Mutational analysis of a minibinder against adenylate kinase

The target was adenylate kinase from Deinococcus deserti.

Target sequence: MTQTENKVVIFLGPPGAGKGTQAERLAQEQSLTKISTGDILRDHVARGTELGQQVKPILDAGHLVPDEILIALIRDKLAGMRPVRVIFDGFPRTGAQAEALDALLEDLGAPVTAVPLLEVPDQVLIDRIVERGNQAQARGEAVRSDDNEETARRRQQVYREQTQPLIDYYAGRGQLYTVNGVGSLDEVYDRILKGMQ

Starting binder sequence: QIDFIAELSEDAEILFSFFAARKDKDDGDDYLLIFRLFKEDGKKKLSVYELDNDGFFYEHEYFDVDDDFDEDDFLDFVEKYLKKRQ

Here is the predicted structure of the unmutated complex.
Amino acid sequence: MTQTENKVVIFLGPPGAGKGTQAERLAQEQSLTKISTGDILRDHVARGTELGQQVKPILDAGHLVPDEILIALIRDKLAGMRPVRVIFDGFPRTGAQAEALDALLEDLGAPVTAVPLLEVPDQVLIDRIVERGNQAQARGEAVRSDDNEETARRRQQVYREQTQPLIDYYAGRGQLYTVNGVGSLDEVYDRILKGMQ
Amino acid sequence: QIDFIAELSEDAEILFSFFAARKDKDDGDDYLLIFRLFKEDGKKKLSVYELDNDGFFYEHEYFDVDDDFDEDDFLDFVEKYLKKRQ
């Protein structure tokens, strides 16, 4: 019964909050396909598709992928889905992208149904990233170049600056709800589900 | 605005590139690693940058390599790099 209805979730949250893990679990338990633009980009490039051929030189040069190409990739991924049951994690990232995604989803008859926003205090996220780096170093493992306090603060600042227009966009449409992202994975997941009701 | 710059100069010549889709083991976030072997200012260089889940670029590696560094050397570097970051 629930798998005969469209369901489109936009998952918002700061980097390092566990959003990817929560989105994967939500996708599995709610029968949603997780949409990752990075995976889609890599796949098209590897297969040498027309879109992959367009995007490869852009990424080789270190340029941003134009929104038109990102929307085309998403449209291609959603083609033939009946019903449309997806969760977006990491896209949209801007107000313009959100508007373009809405236009695409209207064409498919599958408007956005829910926008959970994970809220985690910046210092909690920074502490997690720094501790991850410390633990890897203590074990003699590779430390991510971005597992230091300076980089972590910069990522959080960028997130805050970019995400506010998205929050305003989806809140203005009555679609957004906030979720306390502090707690165990199960506690946070339960809050995500409760807000979807 | 506060991105690590991954943009190459207009004169840069890409010799090889490799794209690896990855998932962070701690937070589950997807990201893309882009490996590039290229020539810039008469020198052969190697870089690795990340396109993160939010679409921002972070430079991981950027350094000169020997003029005889070839595709086999590049692929060996990619393999070793990916193993380190499980």

All structures and binding changes described here were predicted by computation rather than observed.

Predicted affinity after the first trial, Phe4→Arg + Asn53→His, stood far below that of the reference, the best design so far. Both positions lay in binder loops, with Phe4 against target Thr151 and Arg154, and Asn53 hydrogen-bonded to target Asp89. The variant could not be placed reliably, although an arginine beside Arg154 would plausibly be repelled.

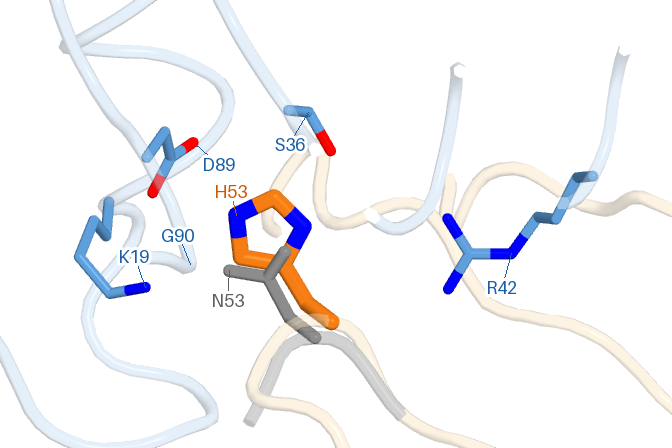
Asn53→His near target Lys19, Asp89 and Gly90, with the old side chain gray, the new one orange and target residues blue. Here and below, any dashes link polar atoms that lie close in one sampled model; some don't hold up in repeat predictions, and the text doesn't count them.

Relative to the reference, Ala20→Leu + Arg36→Gly made a far poorer predicted binder, with no dependable pose. Ala20 had only grazed target Arg42, whereas Arg36 had lain against target Asp60 and hydrogen-bonded to its backbone. Glycine offers no side chain for this and may also have loosened the second strand.

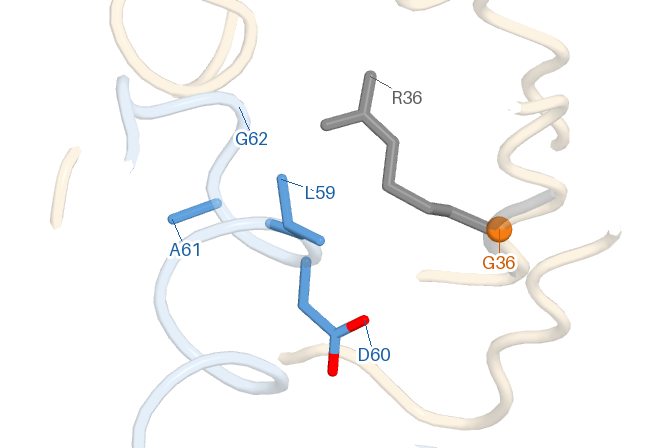
Arg36→Gly, overlaid on the earlier pose, near target Leu59 to Gly62.

With Ala6→Pro + Glu7→Asp + Lys25→Thr, the binder was predicted to hold the target far more loosely, and its placement was uncertain. Of these loop residues, only Glu7 had made substantial contact, hydrogen-bonding to target His63. Aspartate has less reach, and proline may have distorted the loop.

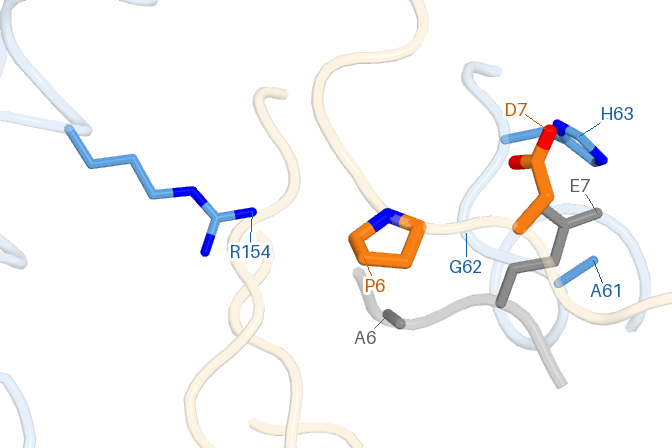
Glu7→Asp and Ala6→Pro near target Ala61, Gly62 and His63.

Introducing Ile5→Asp + Asp54→Tyr raised predicted binding, and this variant became the reference. Position 5 made no lasting contact either way. In its loop, Asp54 had formed a backbone hydrogen bond with target Arg93. Tyr54 instead packed against target Pro15, Lys19 and Tyr159 and hydrogen-bonded to Lys19 and the Gly13 backbone. A ring with a polar tip seemed well suited to this partly polar site, though its effect was not isolated.

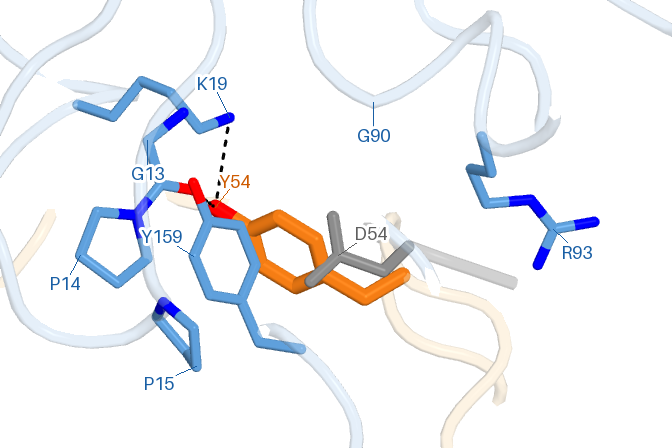
Asp54→Tyr among target Gly13, Pro15, Lys19, Arg93 and Tyr159.

In the case of Ala6→Ser + Tyr54→Phe, predicted affinity decreased sharply. Ser6 gained a hydrogen bond to the backbone of target Gly62, but Phe54 retained none of the tyrosine's contacts. The missing hydroxyl may have been what held the ring in place.

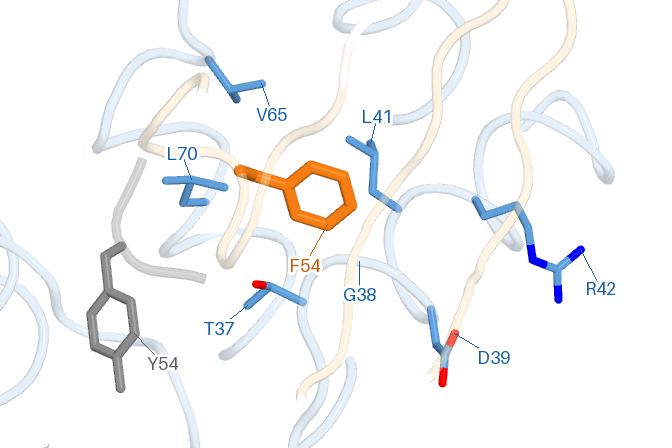
Tyr54→Phe, with the earlier binder overlaid on the new pose, near target Thr37, Asp39, Leu41 and Arg42.

Predicted affinity for Asp3→Tyr + Glu50→Lys + His60→Leu was classed as improved, and all three mutations were carried forward. None of the replaced residues had a steady contact in the reference. Tyr3 and Leu60 merely brushed target Arg154 and Ser145, respectively. Lys50, on the third strand, formed a salt bridge with target Asp146 despite the nearby positive charge of Arg144, and binder Asp26 gained one with Arg144. These charge pairs offered the likeliest explanation.

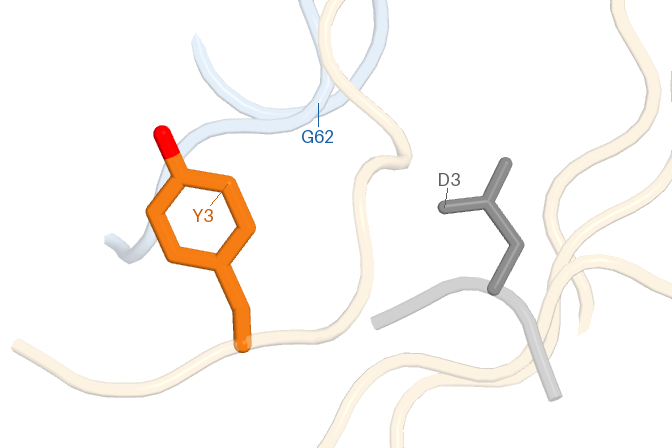
Asp3→Tyr, with the earlier binder overlaid on the new pose, near target Gly62.

Computed affinity after Leu32→Ile + Arg36→Glu + Phe56→His stood far below that of the reference, and no reliable pose emerged. Among these strand residues, Leu32 had rested on target Arg42, and Phe56 on target Arg154, Arg155 and Val158. Histidine offers less nonpolar surface, while Glu36 would bring a negative charge toward target Asp60. Any of the three could have contributed.

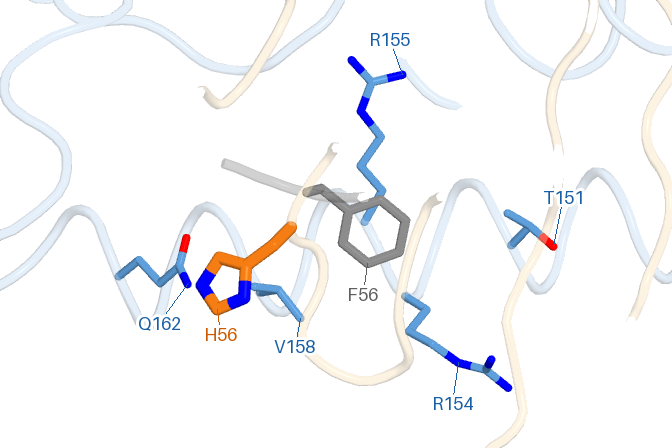
Phe56→His beside target Arg154, Arg155 and Val158.

Relative to the reference, Ser17→Asn + Asp30→Tyr gave a much poorer predicted binder that could not be positioned with confidence. Ser17, on the first strand, had hydrogen-bonded to target Lys56 and Asp60. Asp30, on the second, had formed a salt bridge with target Lys34 and a hydrogen bond with Ser36. Larger side chains may not have fitted these polar sites, and tyrosine could not preserve the charge pair.

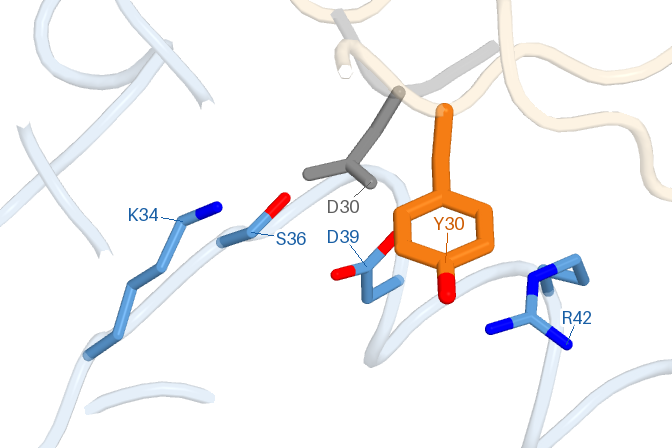
Asp30→Tyr near target Lys34, Ser36, Asp39 and Arg42.

The binder carrying Leu8→Phe + Asp29→Met was also predicted to bind far more loosely, without a settled pose. Leu8 had shared a backbone hydrogen bond with target Ala61, which a bulkier ring might disturb. Asp29 had hydrogen-bonded to the backbone of target Gly20, a role methionine could not readily fill, even though it removed a like charge near target Asp89.

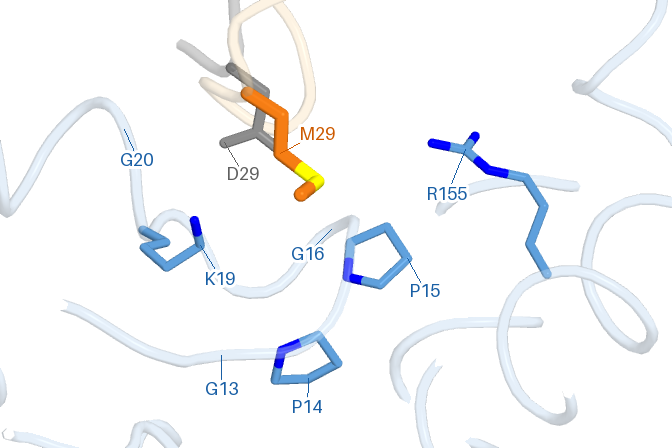
Asp29→Met near target Gly13 to Gly16, Lys19 and Gly20.

Introducing Ile14→Asn + Asp29→Phe + Tyr54→Phe greatly lowered predicted binding and left the pose unresolved. Ile14 had packed against target Asp60, and the other two mutations removed the groups that hydrogen-bonded around target Gly13, Lys19 and Gly20. The result agreed with earlier trials at positions 29 and 54 without separating their effects.

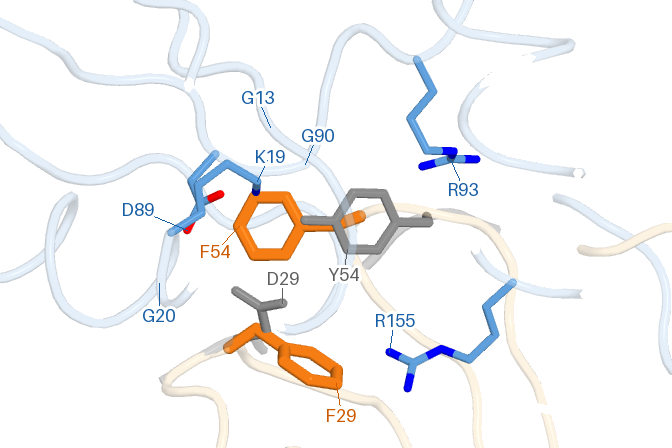
Tyr54→Phe and Asp29→Phe, overlaid on the earlier pose, near target Gly13, Lys19, Gly20 and Asp89.

With Glu7→Lys + Phe57→Met, predicted affinity increased, giving a new reference. Lys7 still lay against target His63 but lacked the glutamate's hydrogen bond, which was therefore apparently dispensable. Met57, on the fourth strand, covered target Gly62, His63 and Leu64 just as phenylalanine had. The contacts did not explain the gain.

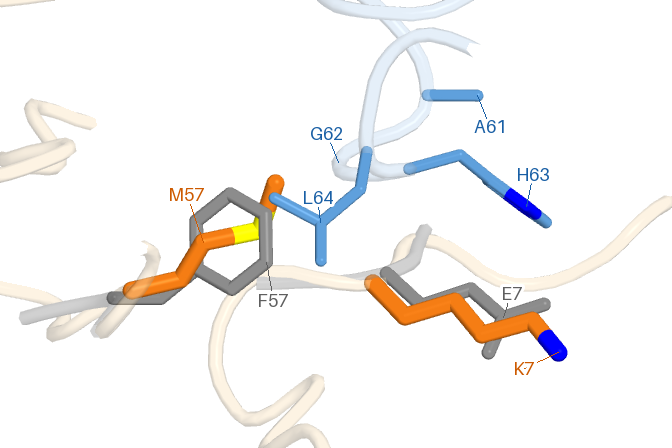
Phe57→Met and Glu7→Lys beside target Ala61 to Leu64.

Predicted affinity for Ala20→Val + Arg85→Tyr was essentially unaltered, and the reference was kept. Val20 skimmed target Arg42 as alanine had, while Tyr85 lost the arginine's faint contact with target Asp146. Both positions appeared peripheral.

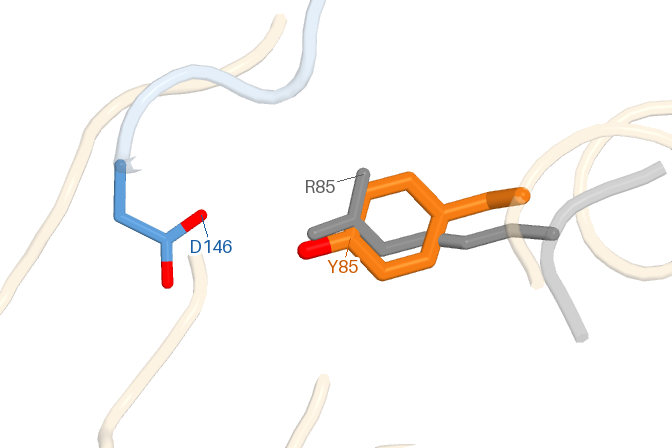
Arg85→Tyr with target Asp146.

Modelled affinity after Leu8→Ala + Lys23→Gln stood below that of the reference. Ala8 lost the backbone hydrogen bond to target Ala61, suggesting that leucine had helped position the loop. Gln23, on the first strand, removed a like charge near target Lys34 but exchanged a salt bridge with target Glu24 for a presumably weaker hydrogen bond.

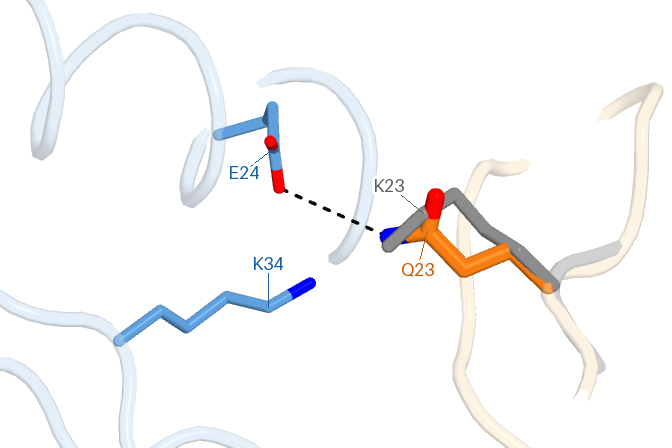
Lys23→Gln near target Glu24 and Lys34.

Relative to the reference, Ala6→Leu + Leu8→Ile + Lys50→Met made a poorer predicted binder. Leu6 gained packing against target Gly62, but Ile8 kept only a glancing contact with target Ala61, and neutral Met50 gave up the salt bridge with target Asp146. Either loss may have outweighed the added packing.

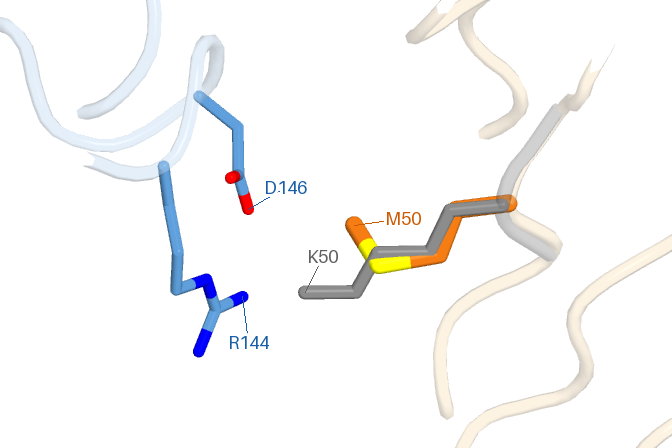
Lys50→Met near target Arg144 and Asp146.

With Phe19→Val + Asp27→Glu, the binder was predicted to bind much like the reference, which was retained. Phe19, on the first strand, had covered target Val45, Lys56 and Leu59, whereas the smaller valine touched Arg42 instead. Glu27 preserved its loop's backbone hydrogen bonds with target Gly20 and Thr21, adding a hydrogen bond to the Gly16 backbone and a salt bridge with Arg132. These gains may have offset the lost packing.

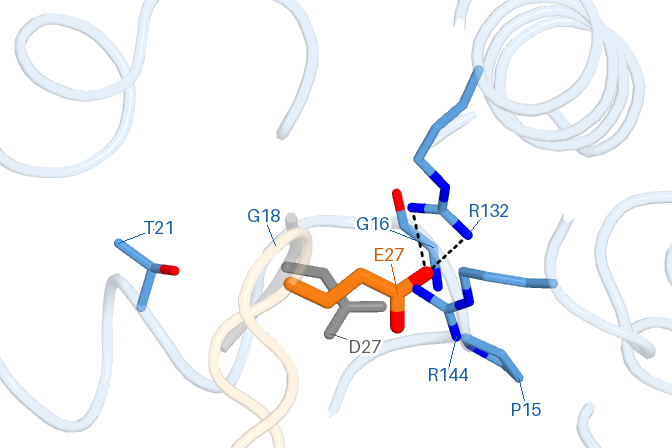
Asp27→Glu near target Gly16, Thr21, Arg132 and Arg144.

The best design overall carried Asp3→Tyr + Ile5→Asp + Glu7→Lys + Glu50→Lys + Asp54→Tyr + Phe57→Met + His60→Leu. It had a confidently modelled interface and was predicted to bind far better than the starting binder.

Final binder sequence: QIYFDAKLSEDAEILFSFFAARKDKDDGDDYLLIFRLFKEDGKKKLSVYKLDNYGFMYELEYFDVDDDFDEDDFLDFVEKYLKKRQ

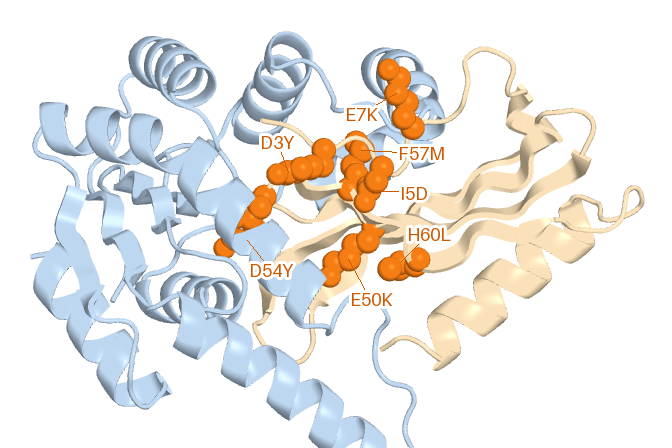
The final complex, with the target pale blue, the binder pale orange and side chains that differ from the start as orange spheres.

Although no mutation was tested alone, the predictions favored a binder that met the target's Gly13 to Thr21 segment with hydrogen bonds, from tyrosine at position 54, aspartate at 29 and the backbone at 27. They favored complementary charges, with binder Lys23, Asp30 and Lys50 facing target Glu24, Lys34 and Asp146, and binder Asp24 and Asp26 facing target Arg132 and Arg144. Along target Lys56 to Leu64, the preferred arrangement combined binder Leu8, a small polar Ser17, a long basic Arg36 and nonpolar Met57. Binder Leu32 and Phe56 supplied further packing against target Arg42 and Val158, respectively. The predictions argued against removing the hydroxyl at position 54, placing nonpolar side chains at 29 or 50, enlarging Asp30, or replacing Leu8 or Arg36.